# A nanobody against a Leptospira anti-sigma factor antagonist

The target is an anti-sigma factor antagonist from Leptospira, possibly a single domain of it. The site spans its N-terminal segment, a neighbouring strand and loop, and an adjacent helical surface.

Target sequence: MSTILHTDEDVVLDFTEISMSLDSATIGELMKFHSALESRNLQLQIRGVNKLIRTVFRLNKLDTILHLID

Starting nanobody: QVQLVESGGGLVQTGGSLRLSCAASGRLSSFLAVGWFRQAPGKEREFVSSINWGGSSTFYANSVKGRFTISRDNAKNTVYLQMNSLKAEDTAVYYCAAAGLTGVGRLYEDFVSYWGQGTQVTVSS

A model of the two together, with the target as the first chain:
Amino acid sequence: MSTILHTDEDVVLDFTEISMSLDSATIGELMKFHSALESRNLQLQIRGVNKLIRTVFRLNKLDTILHLID
Amino acid sequence: QVQLVESGGGLVQTGGSLRLSCAASGRLSSFLAVGWFRQAPGKEREFVSSINWGGSSTFYANSVKGRFTISRDNAKNTVYLQMNSLKAEDTAVYYCAAAGLTGVGRLYEDFVSYWGQGTQVTVSS
């Protein structure tokens, strides 16, 4: 399955090469996918968030919702 | 804003090789990765391979590892898929895709912003 909505396992996104802030549309998509996976007892995990993006997540109170991993 | 055009598909015998090209118009540097998906008749589209634009990291679906190689030519704004040791199960329409986000070791269709029109690959015995 090539889509997050149809996966049967946890999804790990790779942010190691993402440099600066995400636009609001992308943040909305992340929240949508988070909710869809959680409703099926699966997690959306995000690896490799740099300091700048972590600060953006914190300012938007997303660090308590999204599962940031190393 | 971006158009992706695939070429290089065709008919080839089992064990043969083909090289697909994906030429882009527009700014590929605004995307994290470019890659390939394929769809066989009656099946869902599946991830094949990707290359991250910011680095040289490449990724492959298990079914093609060791047989397919993805590469890029930044000067030509083009991504290639070298397909060797082709099998009947490789028969599909191959689509180029540009994605703004990636999973670890793959692309998800959910983050693909632009698709090519597809190029048919048919592997016959």

Numbering is sequential along each chain, without an antibody scheme. All structures were computed, and each substitution's effect was inferred from the predicted interface rather than measured.

Initially, the binder's CDR1 and CDR2 met target E17, while CDR3 paired with the backbone of target S2, V12 and D14 and reached F33. Each design was made from, and compared with, the best so far, called the baseline.

## CDR2 and the acidic patch

Introduced into the starting binder, W53R/G54S/S57K was a predicted improvement for binding. The old residues had made little target contact. R53 and S54 now hydrogen-bonded to target E17, and K57 formed a salt bridge with target D14. Donors and positive charge plausibly suited this acidic patch, and the design became the baseline.

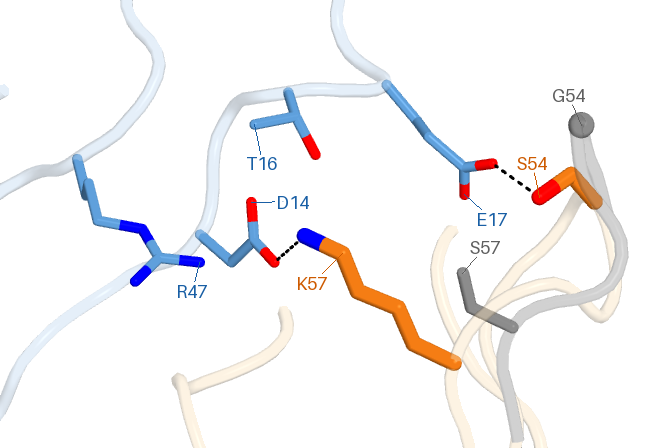
G54S and S57K near target D14 and E17, with old side chains gray, new ones orange and target residues blue. Dashes in these pictures mark polar contacts in a single prediction; the description keeps to bonds found in a majority of the models.

## CDR3 and the N-terminal surface

Incorporating K57E/Y108I/F111D was predicted to reduce affinity sharply, and gave no reliable placement. E57 probably repelled target D14, while the other substitutions removed aromatic rings from target L5, V11 and F33.

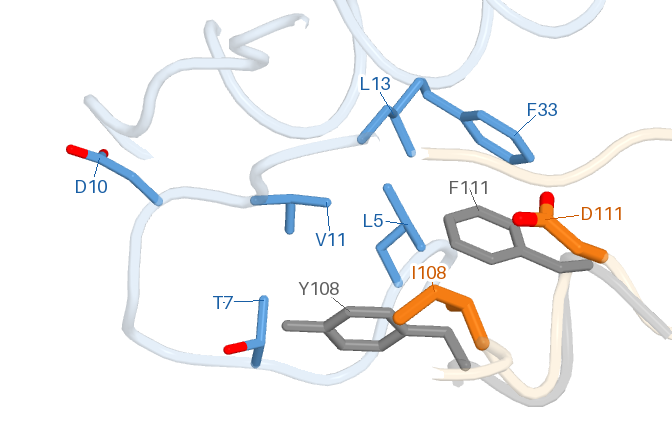
F111D and Y108I laid onto the baseline pose, near target L5, V11 and F33.

Computed against the baseline, R53K/Y108L was strongly negative for binding. K53 stayed on target E17, but L108 lost the tyrosine's contacts with target L5, T7 and V11. Binder V104 also lost its backbone pairing with target V12, suggesting a wider disturbance.

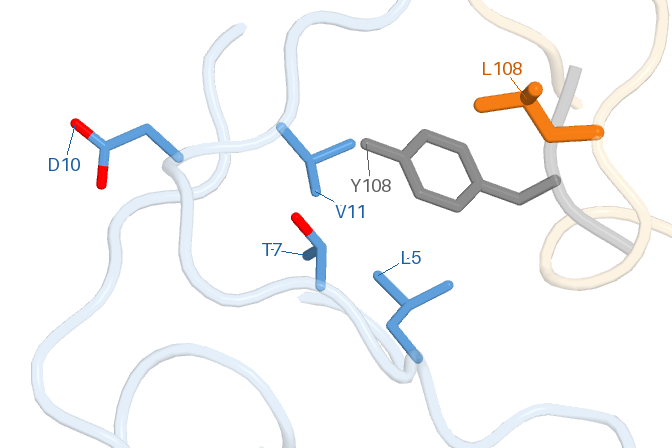
Y108L beside target L5, T7 and V11.

The L32F/L101I/F111Y variant was expected to bind far less tightly. Binder L32 had rested against target E17 and I18, L101 against F15 and F33, and F111 against L5, L13 and F33. Side-chain shape may have mattered, but the pose was too uncertain to tell.

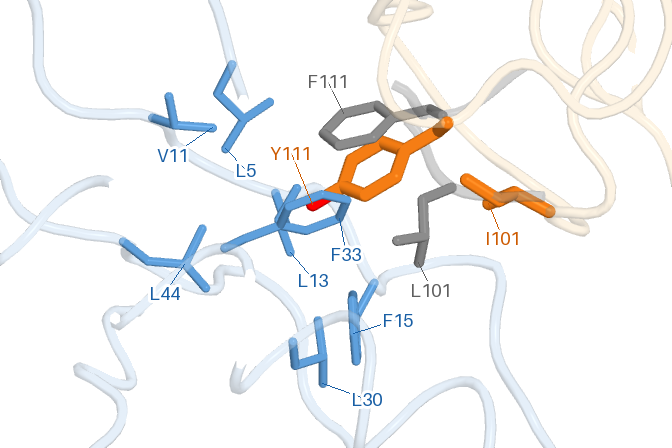
L101I and F111Y laid onto the baseline pose, near target L13, F15 and F33.

L32I/Y108R/D110E was a large predicted setback, with no dependable binding geometry. Binder D110 had hydrogen-bonded to the backbone of target L5, which a longer glutamate might overshoot, and R108 brought charge to a partly nonpolar surface.

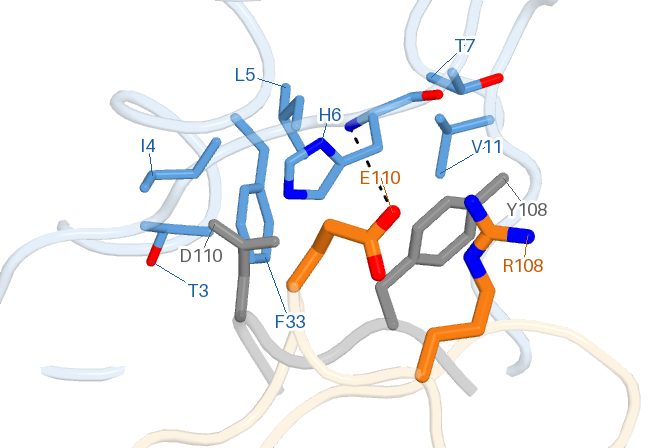
D110E and Y108R near target L5, T7 and V11.

Incorporating V104N/D110M/F111I cut predicted affinity severely and left the placement unresolved. Asparagine replaced a nonpolar contact with target V12, methionine lacked aspartate's hydrogen-bonding oxygens, and isoleucine replaced the ring against target F33. None could be singled out.

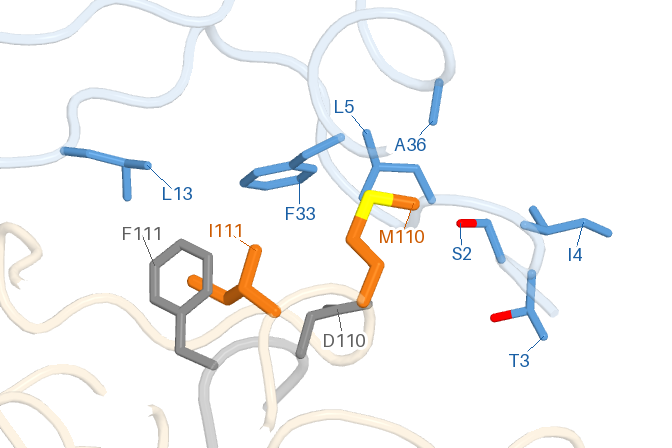
D110M and F111I near target L5, L13 and F33.

## The strand and its flanking contacts

Computed against the baseline, G100R/T102L/G103V was positive for binding and was carried forward. Where the glycines had contributed little, R100 formed a salt bridge with target E29 and V103 met target V11. L102 kept the backbone hydrogen bond to target D14 and added packing there. The gain may have come from covering more surface without disrupting strand pairing.

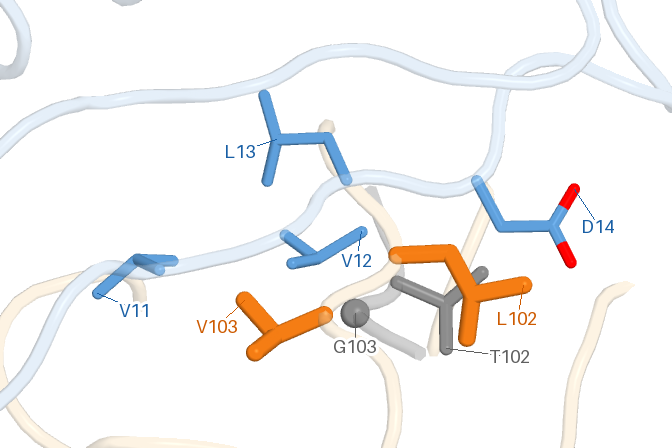
T102L and G103V along target V11 to D14.

The S54T/F111I variant was expected to bind more tightly, and became the baseline. T54 kept a hydrogen bond to target E17 and added packing, while I111 met target I4 instead of V11 and F33. Binder Y108 gained a hydrogen bond to target E9, though R100 lost its E29 salt bridge. Isoleucine at 111 was evidently acceptable in this combination.

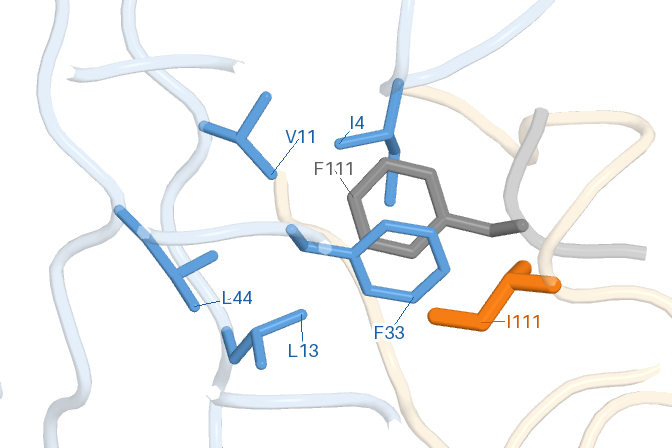
F111I among target I4, V11 and F33.

T54F/Y108K was a major setback for predicted binding. F54 touched target E17 but lost the hydrogen bond. Y108 had covered target T3, I4, T7 and V11 and hydrogen-bonded to T7 and E9, whereas K108 only grazed S2. A flexible lysine apparently could not replace the broad ring and its hydroxyl.

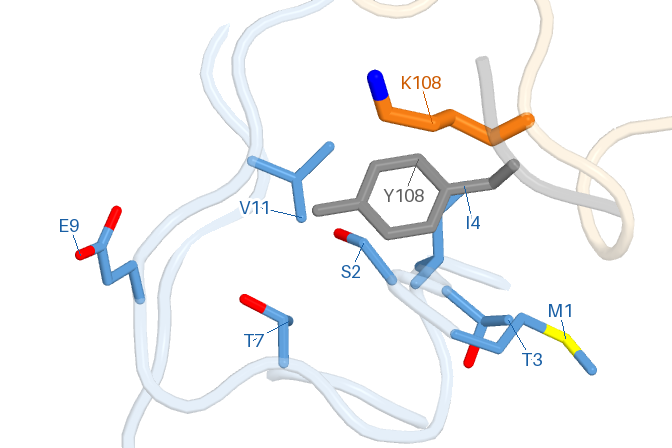
Y108K near target S2, T7, E9 and V11.

Incorporating L102T/V103P/Y108S greatly reduced modelled affinity and shifted the pose. T102 kept its backbone bond to target D14 but lost the packing, P103 only skimmed the strand, and S108 retained just target V11. Proline, lacking a backbone NH, may have suited this extended segment poorly.

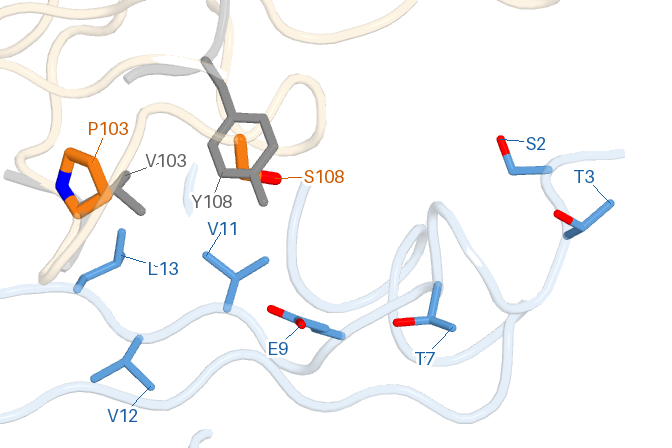
Y108S and V103P near target T7, V11 and L13.

## The N-terminal backbone and the acidic loop

Computed against the baseline, Y108T/D110E was strongly unfavorable. T108 made no consistent contact, and E110 touched target L5 without aspartate's hydrogen bonds to the I4 and L5 backbone. Keeping a hydroxyl and a negative charge was seemingly insufficient without the right geometry.

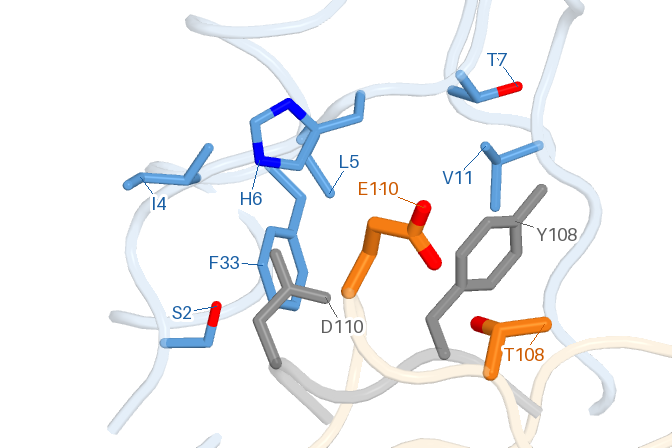
D110E and Y108T near target I4, L5 and T7.

The R53T/D110E variant was predicted to bind much more weakly, even with Y108 present. T53 still hydrogen-bonded to target E17 but lacked arginine's other contacts there. E110 again lost the backbone hydrogen bonds, suggesting that its extra methylene misplaced the carboxylate.

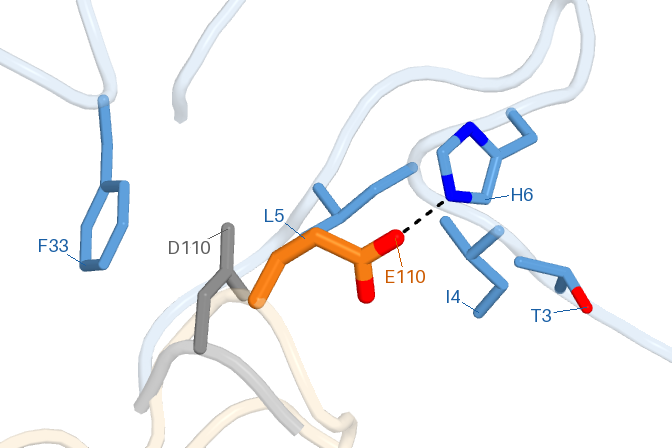
D110E beside target I4, L5 and F33.

V103M/D110M was a large computed setback. M103 kept target V11 but lost L13, and M110, unable to reproduce aspartate's hydrogen bonds, made no lasting contact. The pose moved, and CDR2 lost contacts with target E17.

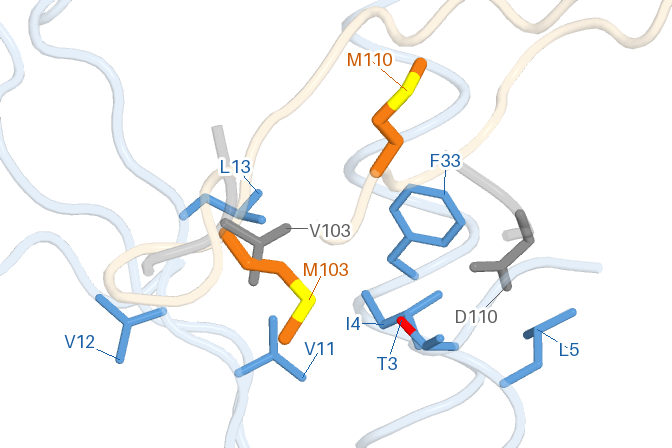
V103M and D110M near target I4, V11 and L13.

## CDR3 packing from helix to N-terminus

Incorporating L101I/Y108T/I111V was expected to weaken binding drastically, and no trustworthy pose emerged. Binder L101 had touched target F15 and T26. Altering its branching while shrinking both side chains against target I4 may have removed too much packing.

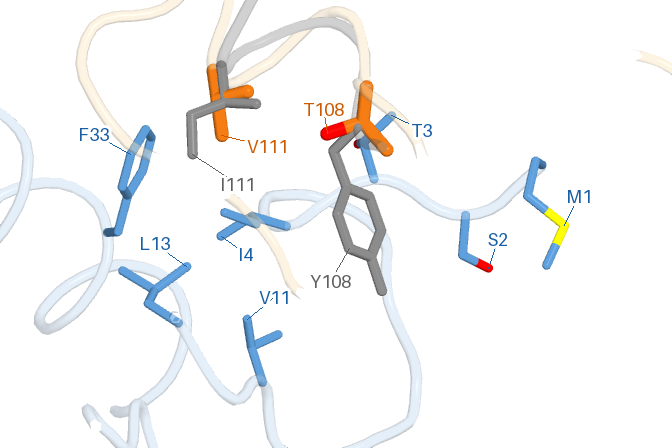
Y108T and I111V near target T3, I4 and V11.

Computed against the baseline, L32I/R100K/L102E was strongly negative, with an uncertain placement. E102 put an acid where leucine had lain against target D14, probably causing repulsion. The other substitutions altered residues that had touched target I18 and formed a salt bridge with target D23.

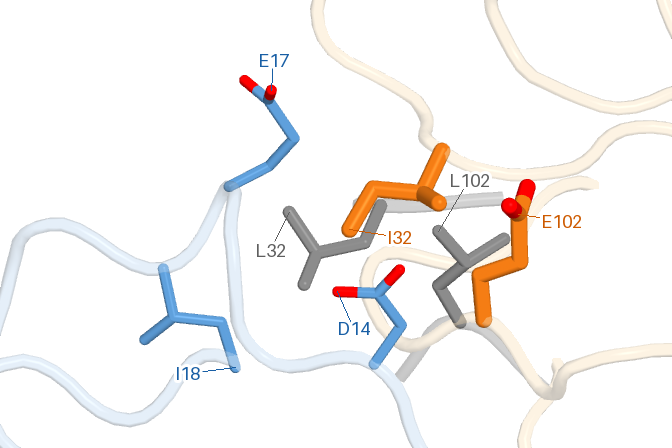
L102E and L32I near target D14, E17 and I18.

The Y108R/D110G variant was expected to bind far less tightly. R108 only brushed target T7, and G110 made a backbone hydrogen bond to target S2 in place of aspartate's bonds to I4 and L5. New salt bridges from binder R53 and R100 to target E17 and E29 apparently could not compensate.

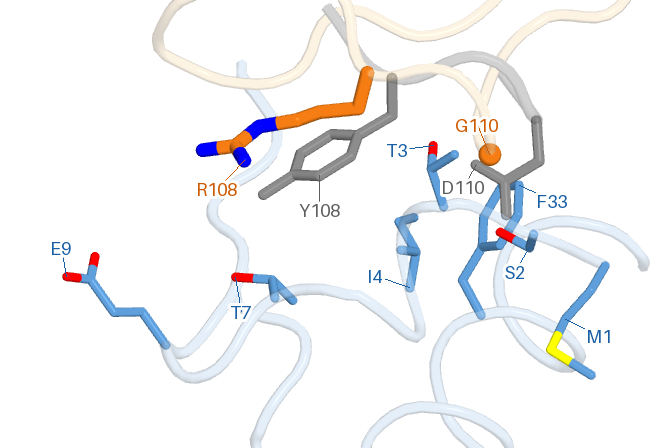
D110G and Y108R near target S2, I4 and T7.

L102F/D110N/I111T was a severe predicted setback. F102 preserved leucine's contacts with target D14, but N110 lost the backbone hydrogen bonds and touched target S2 instead. T111 traded target I4 for F33. Binder Y108 also lost target T3, I4 and E9, pointing to trouble at the N-terminal end.

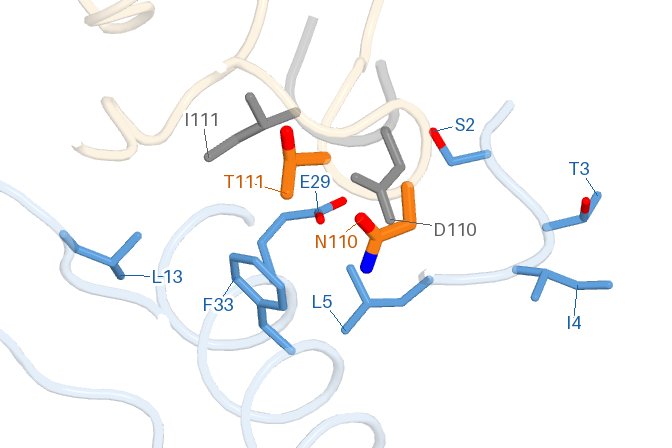
D110N and I111T near target S2, I4 and F33.

Incorporating R53H/L101W/L102Y reduced predicted affinity. H53 kept only a backbone hydrogen bond to target E17, while Y102 preserved the D14 contacts. W101 added target I18 and L30 and a hydrogen bond to E29, but binder V103 lost target L13 and I111 lost I4. The bulkier rings may have displaced neighbouring packing.

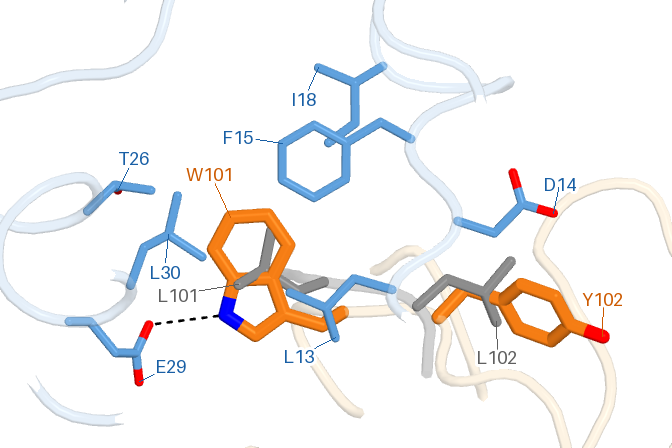
L101W and L102Y near target D14, F15, T26 and E29.

Computed against the baseline, R53D/V104R/R106H was strongly negative and gave no credible pose. D53 probably repelled target E17, R104 replaced a compact contact with target V12, and H106 may have been too short for arginine's bond to the target M1 backbone.

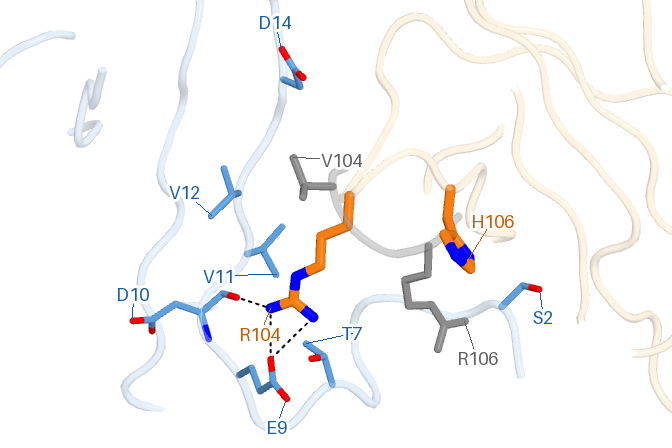
V104R and R106H near target S2, E9 and V12.

## The whole interface

The best design carried W53R/G54T/S57K/G100R/T102L/G103V/F111I. Its interface was confidently modelled, and its predicted binding far exceeded that of the starting nanobody.

Final nanobody: QVQLVESGGGLVQTGGSLRLSCAASGRLSSFLAVGWFRQAPGKEREFVSSINRTGSKTFYANSVKGRFTISRDNAKNTVYLQMNSLKAEDTAVYYCAAARLLVVGRLYEDIVSYWGQGTQVTVSS

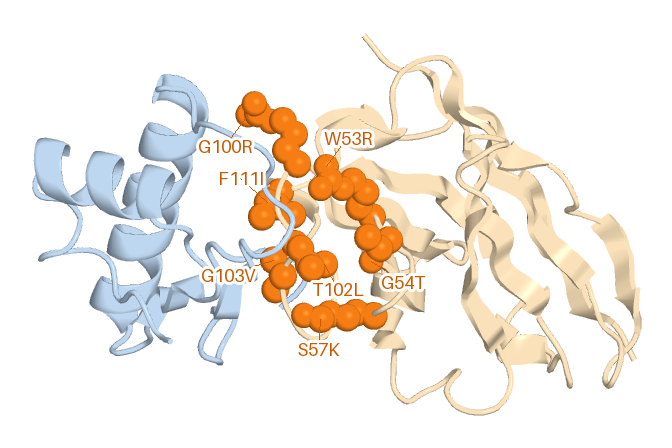
The final complex, with the target pale blue, the binder pale orange and side chains differing from the start as orange spheres.

Because substitutions always came in groups, preferences at single positions remained inferences. The predictions favored hydrogen-bonding residues at binder 52 to 54 around target E17, flanked by L32, and basic residues at 53, 57 and 100 facing target E17, D14 and D23. Along the strand, they favored aliphatic side chains at binder 101 to 104, with backbone pairing to target V12 and D14 intact.

At the target's N-terminus, they favored tyrosine at binder 108 for packing and hydrogen bonding, aspartate at 110 for the I4 and L5 backbone, and a hydrophobic residue such as isoleucine at 111. Binder R106 and E109 held target M1 and S2. The predictions argued against acids facing target D14 or E17, extra aromatic bulk at binder 101 and 102, and replacing Y108 or D110, even with close chemical relatives.